# Tuning a nanobody against a DUF3800 protein

The target was a DUF3800 domain-containing protein from the Microgenomates group, and the binder was a 125-residue nanobody. Structures and binding changes alike were computed, with nothing measured in the lab.

Target sequence: MTKKLYCYVDETGQDTEGDIFIVSVVVPKDRDTLLSYLEQVEIRSGKGKFKWGRARPVKRLSYLKTVLSQKKFPFKIYYSLYKNTKEYKTLTILTIAKTVQSIPVYKQYKFMIYVDGLGEKDQRFYGAQLHQLNIPSRRIKGIKRDESNALIRFADSMCGFLRDLTESKGKDKELQSLYKVAVKNSLLIKI

Starting nanobody: EVQLQASGGGFVQPGGSLRLSCAASGYIENYLGMGWFRQAPGKEREFVSAINLYKNPKTYYADSVKGRFTISRDNSKNTVYLQMNSLRAEDTATYYCAPLLLLSGNFRSSDVKYWGQGTQVTVSS

Backbone model:
Amino acid sequence: MTKKLYCYVDETGQDTEGDIFIVSVVVPKDRDTLLSYLEQVEIRSGKGKFKWGRARPVKRLSYLKTVLSQKKFPFKIYYSLYKNTKEYKTLTILTIAKTVQSIPVYKQYKFMIYVDGLGEKDQRFYGAQLHQLNIPSRRIKGIKRDESNALIRFADSMCGFLRDLTESKGKDKELQSLYKVAVKNSLLIKI
Amino acid sequence: EVQLQASGGGFVQPGGSLRLSCAASGYIENYLGMGWFRQAPGKEREFVSAINLYKNPKTYYADSVKGRFTISRDNSKNTVYLQMNSLRAEDTATYYCAPLLLLSGNFRSSDVKYWGQGTQVTVSS
């Protein structure tokens, strides 16, 4: 019986015109329970439904510290950091493929892949490329602005966090500490 | 910024064999694959073979080389090889390797953004 795994994908850095590009992929163990949990943390932290860049720094950091420090609602986050390139579609496809292929026995799953802001033309294109990368059992869909949910907002927050960490160049000890904990606990995986 | 170095060309008699190497440096991991193209004098560059850069790599061949050429890679050295057997006079060309931003069943030279230096293969009596 084929099991489903869900991937929520967001990107940041296109505004740097090739200087930096980050792709984050959130993979919940149980989609619905993590979704509900994230909604509760959004409220309790005061981050709400704001994108990372528009949320107050104290509130968005409280949100991430809470989510990354608990073990009751498991997930993995895979990410890639690219520099000096504007090949955003290729790099997003690459990050998705590396994420899927990092999962043990990945061929036994059907992957439900949701990409923030992906248009229908690009859905077919991404699907064709993933097929050529030996990921034939998958469905890829774009998430429109009005279809936002807490899982894609978590991916957005991870992109924003990783970008802030990168741009701080080691001068933000609080961001560094959170990153180190997430990596030590095998929650955050650079690919 | 990726740099490609093709090597292993030479002079060989019909029916002979050559092995080309393409060593990549820089950000090759930002590409979906690597491919070989060739250009005979007075002709356009044409696709020869390609390989994706991930686990269980898929290989692609132009019809004119199927069964004679074999593409492979060494992940530890970021190197792709083209083993060319049963060479014919019409295989005479400058061979180029290129990184691939897209994977297709019908690769075209117009889809390539970066070209490295070529290596000459001459098949003649």
């Amino acid at each position: 019986m084929t099991k489903k795994l869900y991937c929520y994908v967001d990107e940041t850095g296109q505004d740097t015109e090739g200087d930096i590009f980050i792709v984050s992929v959130v993979v919940p163990k149980d989609r619905d329970t993590l979704l509900s949990y994230l909604e509760q943390v959004e409220i309790r932290s005061g981050k709400g439904k704001f994108k990372w860049g528009r949320a107050r720094p104290v509130k968005r950091l409280s949100y991430l510290k809470t989510v990354l420090s608990q073990k009751k609602f498991p997930f993995k986050i895979y990410y890639s950091l690219y520099k000096n390139t504007k090949e955003y579609k290729t790099l997003t496809i690459l990050t998705i493929a590396k994420t899927v292929q990092s999962i043990p026995v990945y061929k036994q799953y059907k992957f439900m892949i949701y990409v923030d802001g992906l248009g229908e033309k690009d859905q077919r294109f991404y699907g064709a490329q993933l097929h050529q990368l030996n990921i034939p059992s998958r469905r890829i869909k774009g998430i429109k602005r009005d279809e936002s949910n807490a899982l894609i907002r978590f991916a957005d927050s991870m992109c924003g966090f990783l970008r802030d960490l990168t741009e701080s160049k080691g001068k933000d000890k609080e961001l560094q500490s959170l990153y180190k904990v997430a990596v030590k606990n095998s929650l955050l995986i650079k690919i | 910024e990726v740099q490609l170095q093709a090597s292993g060309g030479g002079f060989v008699q019909p029916g002979g064999s050559l092995r080309l190497s393409c060593a990549a440096s820089g950000y090759i991991e930002n590409y979906l694959g690597m491919g070989w193209f060739r250009q005979a004098p007075g002709k356009e560059r044409e696709f020869v073979s390609a390989i994706n850069l991930y686990k269980n790599p898929k290989t692609y061949y132009a019809d004119s080389v199927k069964g004679r050429f074999t593409i492979s890679r060494d992940n530890s050295k970021n190197t792709v090889y083209l083993q060319m057997n049963s060479l014919r006079a019409e295989d005479t060309a400058t061979y180029y390797c290129a990184p691939l931003l897209l994977l297709s069943g019908n690769f075209r030279s117009s889809d390539v953004k970066y070209w490295g230096q070529g290596t000459q293969v001459t098949v003649s009596s």

Residues are numbered sequentially along each chain, not by an antibody scheme.

The starting design sat on a largely helical surface. In CDR1, Asn30 and Leu32 lay against the target's Tyr82, Thr90, Leu91 and Leu94. CDR2 and framework Tyr60 faced the target's Leu94, Lys98, Gln101 and the stretch from Gln132 to Asn134, while CDR3 reached its Glu87, Thr90, Gln129, Gln132 and Leu133.

Each trial swapped one or two nanobody residues in the best design so far, called the reference.

## CDR1 and CDR3 around the target's Thr90

Trial 1 made the swap Asn30Asp in CDR1, where asparagine rested on the target's Tyr82 and Leu91. The predicted binding verdict was strongly unfavorable, and the model found no reliable placement for the nanobody. The two side chains are nearly the same shape, so the likely cost was a negative charge beside nonpolar groups.

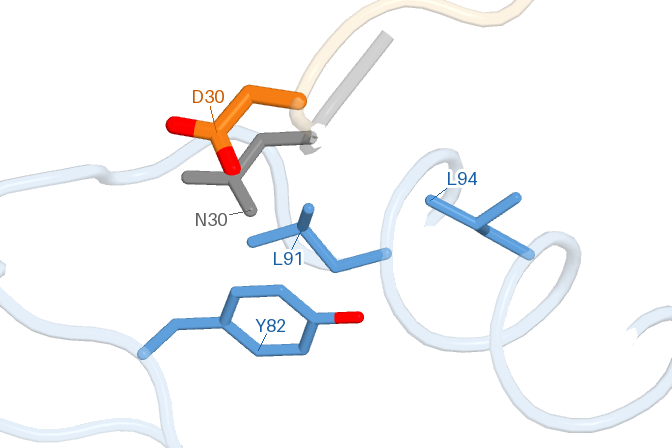
Asn30Asp near the target's Tyr82, Leu91 and Leu94, with the old side chain in gray, the new one in orange and target residues in blue. In every panel, a dashed line is a polar contact in that particular model; the description keeps to bonds found in a majority of the models.

Trial 2 tried Leu32Phe, replacing a CDR1 leucine that leaned on the target's Thr90 and Leu94. Through this swap, predicted affinity fell. The pose was too uncertain to read contacts from, but a rigid ring may not fit where the smaller leucine did.

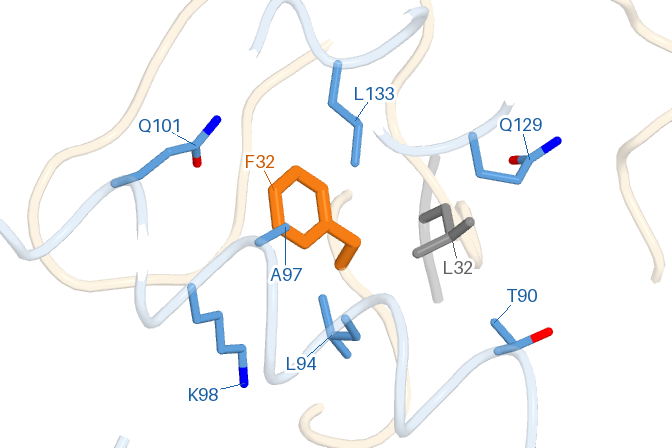
Leu32Phe, with target residues including Thr90 and Leu94.

Trial 3 combined Leu101Ile and Leu103Asp in CDR3. Leu101 touched the target's Glu87 and Thr90, Leu103 touched its Gln132 and Leu133, and their backbones hydrogen-bonded to Thr90 and Gln129, respectively. The variant was likely a far poorer binder than the reference, with no dependable pose. Aspartate would be an awkward neighbor for the target's Leu133, though neither swap was tested alone.

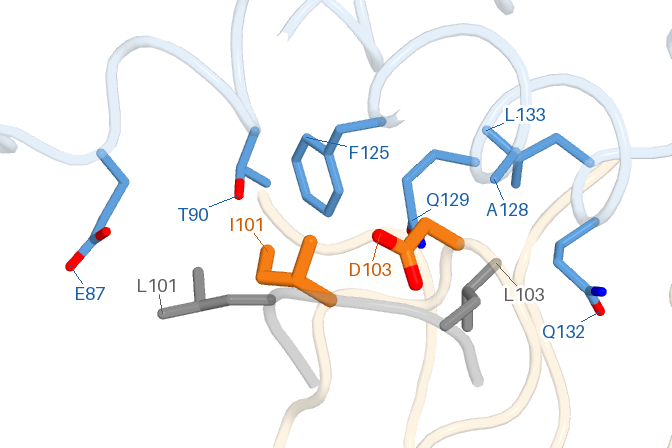
Leu101Ile and Leu103Asp laid onto the earlier design's pose, near the target's Glu87, Thr90, Gln129, Gln132 and Leu133.

## CDR2 near the target's Gln101

Trial 4 was Tyr54Leu, at a tyrosine spanning the target's Leu94, Lys98, Gln101 and Leu133. If this swap were made, binding would probably improve, and the variant became the reference.

Leu54 settled against the target's Ala97, Gln101 and Leu133. The backbones of the binder's Lys55 and Asn56 gained hydrogen bonds to Gln101, and its Leu102 met Gln129. Meanwhile the binder's Asn52 and Lys58 lost hydrogen bonds to Gln132, and Asn56 lost one to Asn134. The smaller side chain apparently let CDR2 reseat against Gln101, a worthwhile trade.

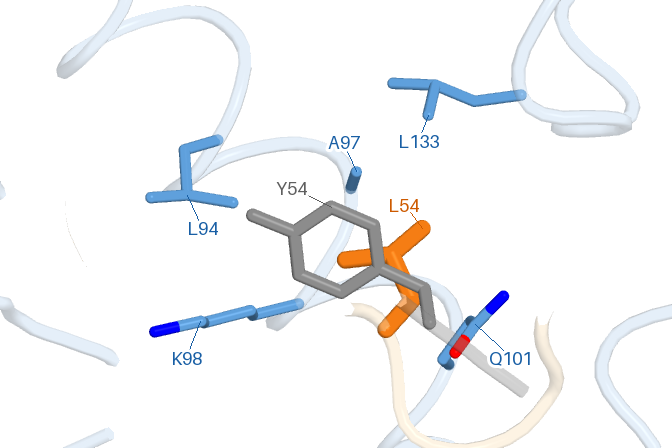
Tyr54Leu among the target's Leu94, Ala97, Lys98, Gln101 and Leu133.

## The target's Glu87 and the loop before it

Trial 5 introduced Lys113Leu in CDR3, where lysine formed a salt bridge with the target's Glu87. The prediction placed it far below the reference and offered no trustworthy pose. Leucine cannot pair with a carboxylate, which suggests that the salt bridge helped anchor the nanobody.

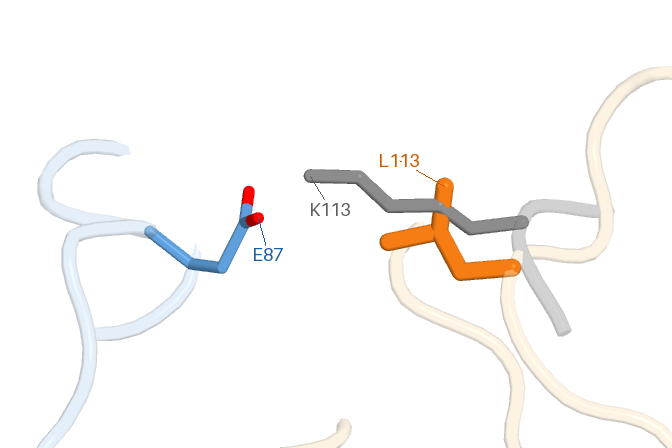
Lys113Leu beside the target's Glu87.

Trial 6 paired Asn30Ser with Ser104Arg. Asn30 lay on the target's Tyr82 and Leu91, while Ser104 only brushed its Gln129 and Gln132. With these introduced, predicted affinity fell. Both new residues merely grazed the target, and the binder lost the Asn56 bond to Gln101 and the Leu102 contact with Gln129. Serine may have been too short, although the arginine could share responsibility.

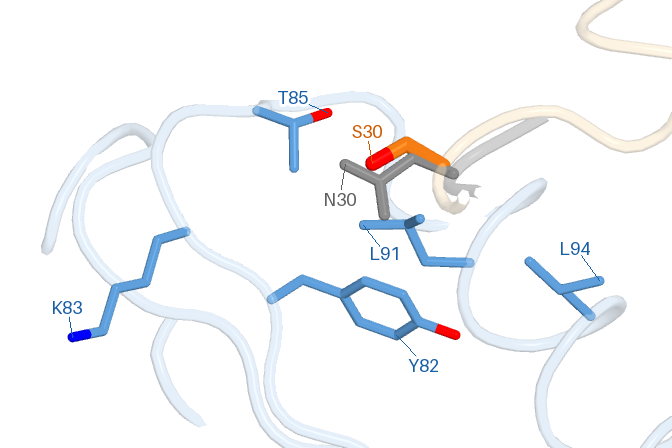
Asn30Ser near the target's Tyr82, Thr85, Leu91 and Leu94.

Trial 7 made Asn30Arg, at that same contact with Tyr82 and Leu91, along with Lys58Arg, whose lysine by now only skimmed the target's Gln132 and Asn134. The computed verdict was favorable, and both swaps were carried forward.

Arg30 lay along the target's Tyr82, Thr85 and Leu91 and hydrogen-bonded to the backbone of Lys83 and Asn84. Arg58 bonded to the backbone of His131 and Gln132 and rested on Asn134. Arginine's reach and multiple donors suit exposed backbone carbonyls, so either swap, or both, could explain the gain.

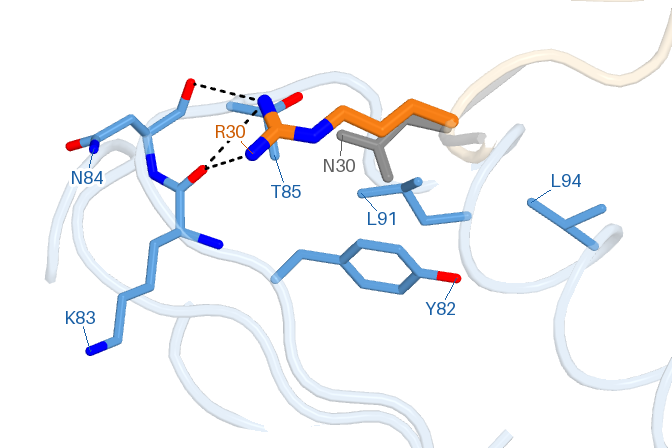
Asn30Arg beside the target's Tyr82, Lys83, Asn84, Thr85 and Leu91.

## CDR1 against the target's Leu94

Trial 8 brought together Tyr31Phe and Leu32Ser. Tyr31 scarcely met the target's Leu94, whereas Leu32 now covered Thr90, Ile93 and Leu94. Through these swaps, predicted affinity dropped sharply.

Phe31 stayed marginal, Ser32 kept only Leu94, and the binder's Arg30 lost its hold on Tyr82, Lys83 and Leu91. Shrinking residue 32 plausibly unsettled the loop, though the swap at 31 may have contributed.

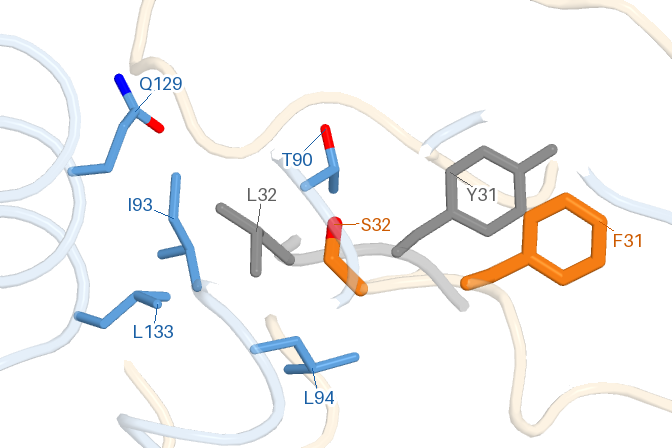
Leu32Ser and Tyr31Phe near the target's Thr90, Ile93 and Leu94.

## The target's Phe125 to Asn134

Trial 9 combined Arg58Pro and Leu103Phe. Arg58 bonded to the backbone of the target's His131 and Gln132, and Leu103 sat against Gln132 and Leu133. This variant was likely a much poorer binder than the reference.

Pro58 still touched Asn134 but had no donor for those bonds, while Phe103 kept leucine's contacts. The binder's Leu54 picked up Lys98, but Asn56 lost its bond to Gln101 and Leu101 stopped packing against Thr90. Proline may have distorted CDR2, or the ring may have crowded CDR3.

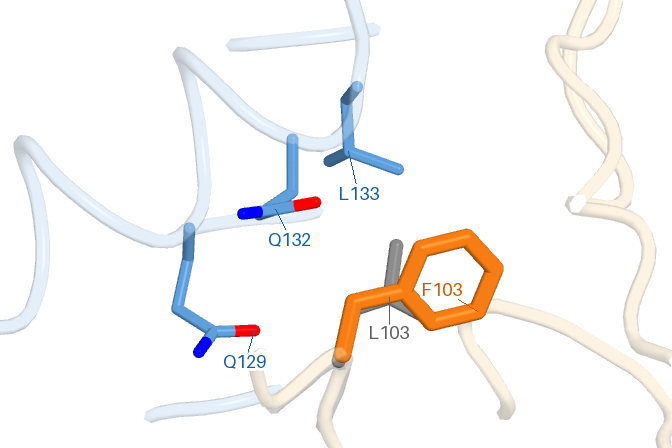
Leu103Phe beside the target's Gln129, Gln132 and Leu133.

Trial 10 tried Leu102Ile and Leu103Ile. Leu102 touched the target's Phe125 and Gln129, and Leu103 its Gln132 and Leu133. Binding would probably be improved by this pair, which joined the reference.

Ile102 kept only Phe125, Ile103 retained all of leucine's contacts, and the binder's Arg58 lost its bond to His131. The contacts do not explain the gain. Isoleucine branches close to the backbone, which might have steadied the loop.

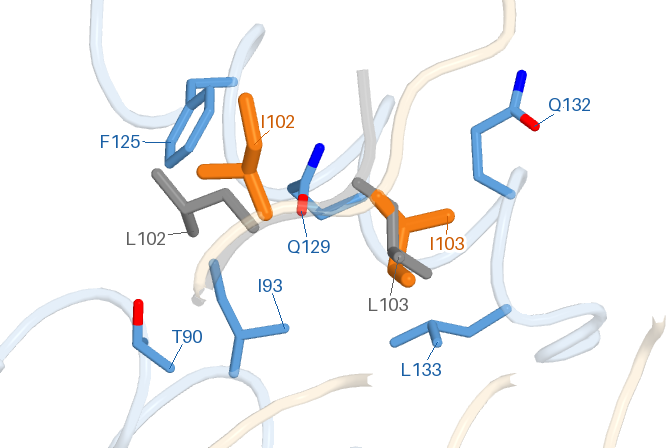
Leu102Ile and Leu103Ile with the target's Phe125, Gln129, Gln132 and Leu133.

## Across all three CDRs

Trial 11 made Lys55Arg and Gly105Ser. The backbone of Lys55 bonded to the target's Gln101, and Gly105 lightly touched its Gln132. The prediction put the variant about level with the reference, which stayed. Both contacts persisted, as might be expected for a backbone bond and a glancing touch.

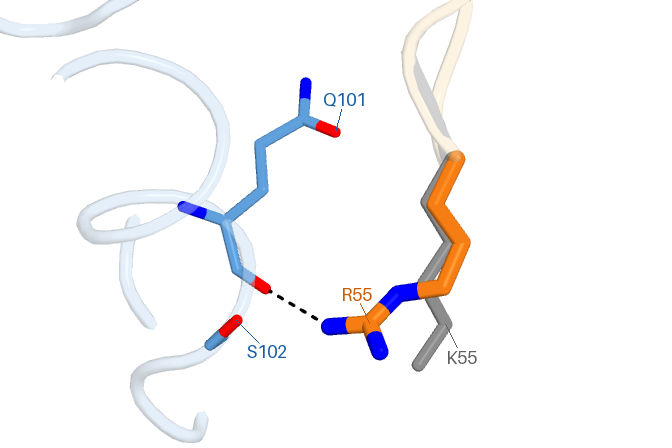
Lys55Arg near the target's Gln101 and Ser102.

Trial 12 paired Arg30Leu with Ile103Gln. Arg30 gripped the target's Tyr82 to Thr85 and Leu91, while Ile103 rested on Gln132 and Leu133. With these introduced, predicted affinity fell steeply, and no convincing pose emerged. Leucine cannot make arginine's side-chain hydrogen bonds, and glutamine puts a polar group beside Leu133, so either could have been responsible.

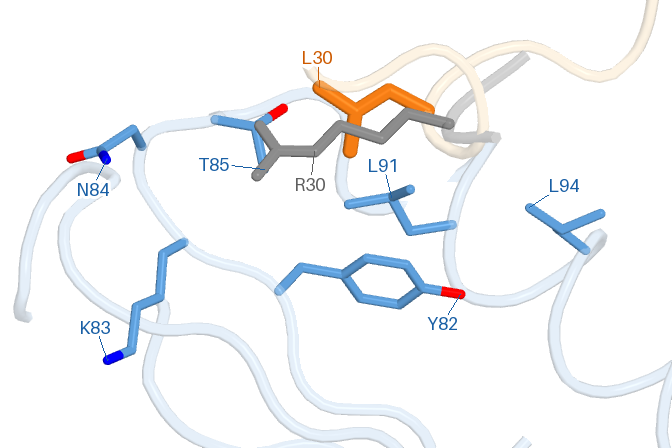
Arg30Leu with the target's Tyr82 to Thr85, Leu91 and Leu94.

Trial 13 introduced Glu29Phe and Asn56His. Glu29 hardly reached the target's Leu94 and Lys98, while Asn56 lay against Gln101 and bonded to it through the backbone. The predicted verdict was unfavorable.

Phe29 remained peripheral, His56 kept Gln101 and added the target's Tyr106, and the binder's Arg58 regained its bond to His131. These added contacts leave the decline unexplained.

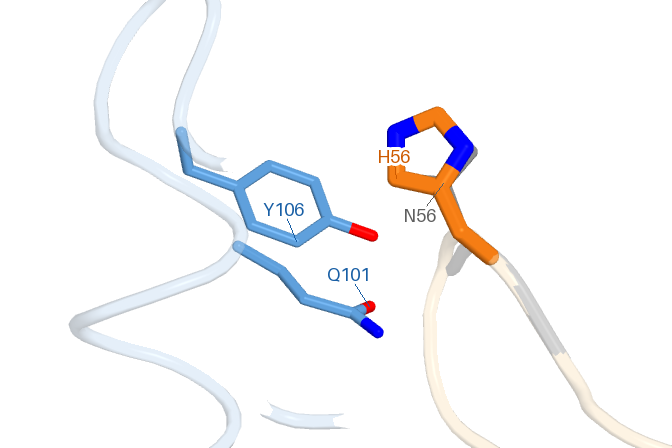
Asn56His beside the target's Gln101 and Tyr106.

Trial 14 combined Arg30Met, at the residue bonded to the target's Lys83 and Asn84, with Ile103Leu, restoring the original side chain against Gln132 and Leu133. Through this pair, computed affinity fell.

Met30 touched Tyr82 and Thr85 but lost Leu91 and both hydrogen bonds, while Leu103 matched isoleucine's contacts. Length without donors seems insufficient at 30, although the reversion may also have undone part of trial 10's gain.

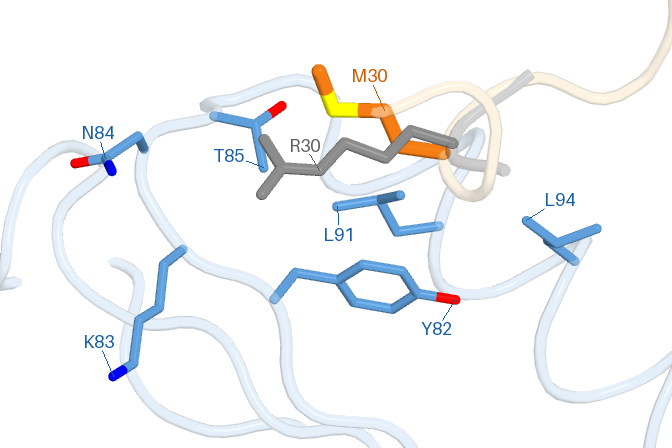
Arg30Met near the target's Tyr82 to Thr85 and Leu91.

Trial 15 tried Asn56Ile, at the contact with the target's Gln101, and Asp111Glu, at a CDR3 residue with no stable partner on the target. The variant was likely on par with the reference and was not kept.

Ile56 preserved the Gln101 contacts and reached Tyr106, Glu111 still found no partner, and the binder's Ile103 slipped off Leu133. As in trial 13, touching Tyr106 brought no evident benefit.

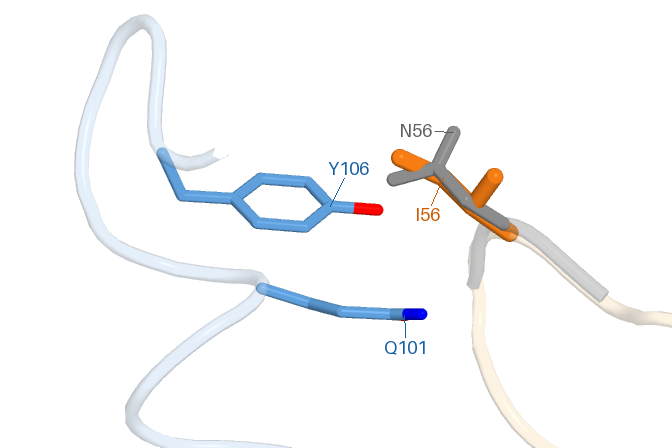
Asn56Ile beside the target's Gln101 and Tyr106.

Trial 16 made Lys55Arg alone, at the residue whose backbone bonded to the target's Gln101. Binding would probably be about unchanged, so lysine stayed. The bond survived, presumably because it did not depend on which basic side chain was attached.

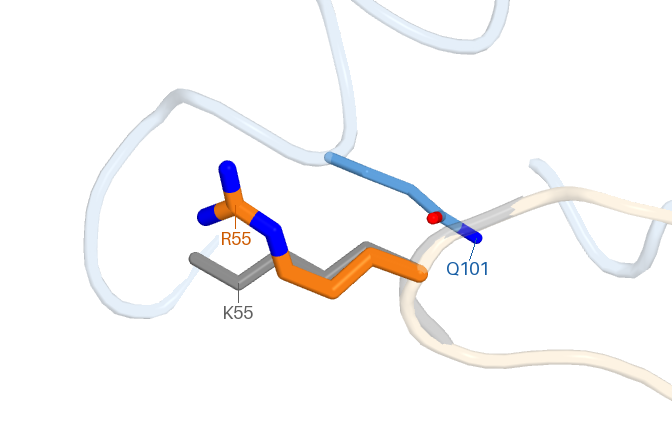
Lys55Arg next to the target's Gln101.

Trial 17 paired Arg30Ser with Asn52Asp. Arg30 held the target's Tyr82 to Thr85 and Leu91, and Asn52 touched its Leu133. The prediction placed this variant below the reference.

Ser30 made only faint contacts, without arginine's hydrogen bonds. Asp52 still met Leu133 but now set a charge beside it. Both are plausible costs, and the trial could not separate them.

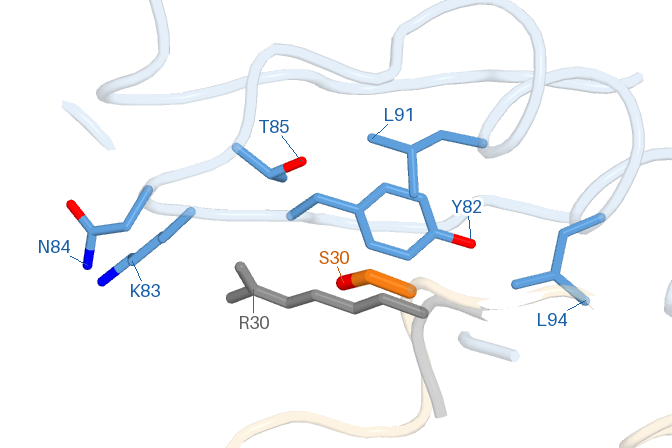
Arg30Ser near the target's Tyr82 to Thr85, Leu91 and Leu94.

## What this target wants from a binder

The best design came from trial 10 and carried Asn30Arg, Tyr54Leu, Lys58Arg, Leu102Ile and Leu103Ile. It was predicted to bind far better than the starting design, with a confidently modelled interface.

Final nanobody: EVQLQASGGGFVQPGGSLRLSCAASGYIERYLGMGWFRQAPGKEREFVSAINLLKNPRTYYADSVKGRFTISRDNSKNTVYLQMNSLRAEDTATYYCAPLLIISGNFRSSDVKYWGQGTQVTVSS

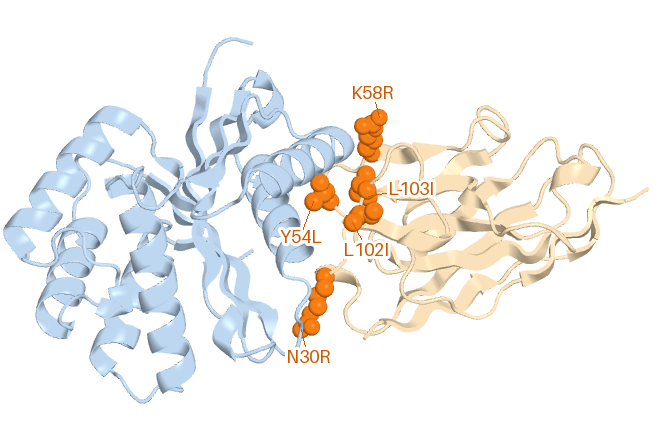
The final complex, with the target in pale blue, the binder in pale orange and the side chains that differ from the start as orange spheres.

The predictions favor medium-sized aliphatic side chains against the target's helices. That means leucine at binder position 32 for Thr90, Ile93 and Leu94, leucine at 54 for Ala97, Gln101 and Leu133, and Leu101, Ile102 and Ile103 for Thr90, Phe125 and Leu133, respectively.

Around these, they favor long, positively charged donors: Arg30 for the backbone of the target's Lys83 and Asn84, Arg58 for the backbone of Gln132, and Lys113 for Glu87. The two arginines arrived together, as did the two isoleucines, so their individual shares remain uncertain. Binder positions 55 and 56 bond to Gln101 through their backbones and appeared more tolerant.

The predictions argue against aspartate at binder position 30, phenylalanine at 32 and leucine at 113. Less directly, since the evidence came from paired swaps, they discourage short or nonpolar side chains at 30, serine at 32, proline at 58, and polar or aromatic residues at 103.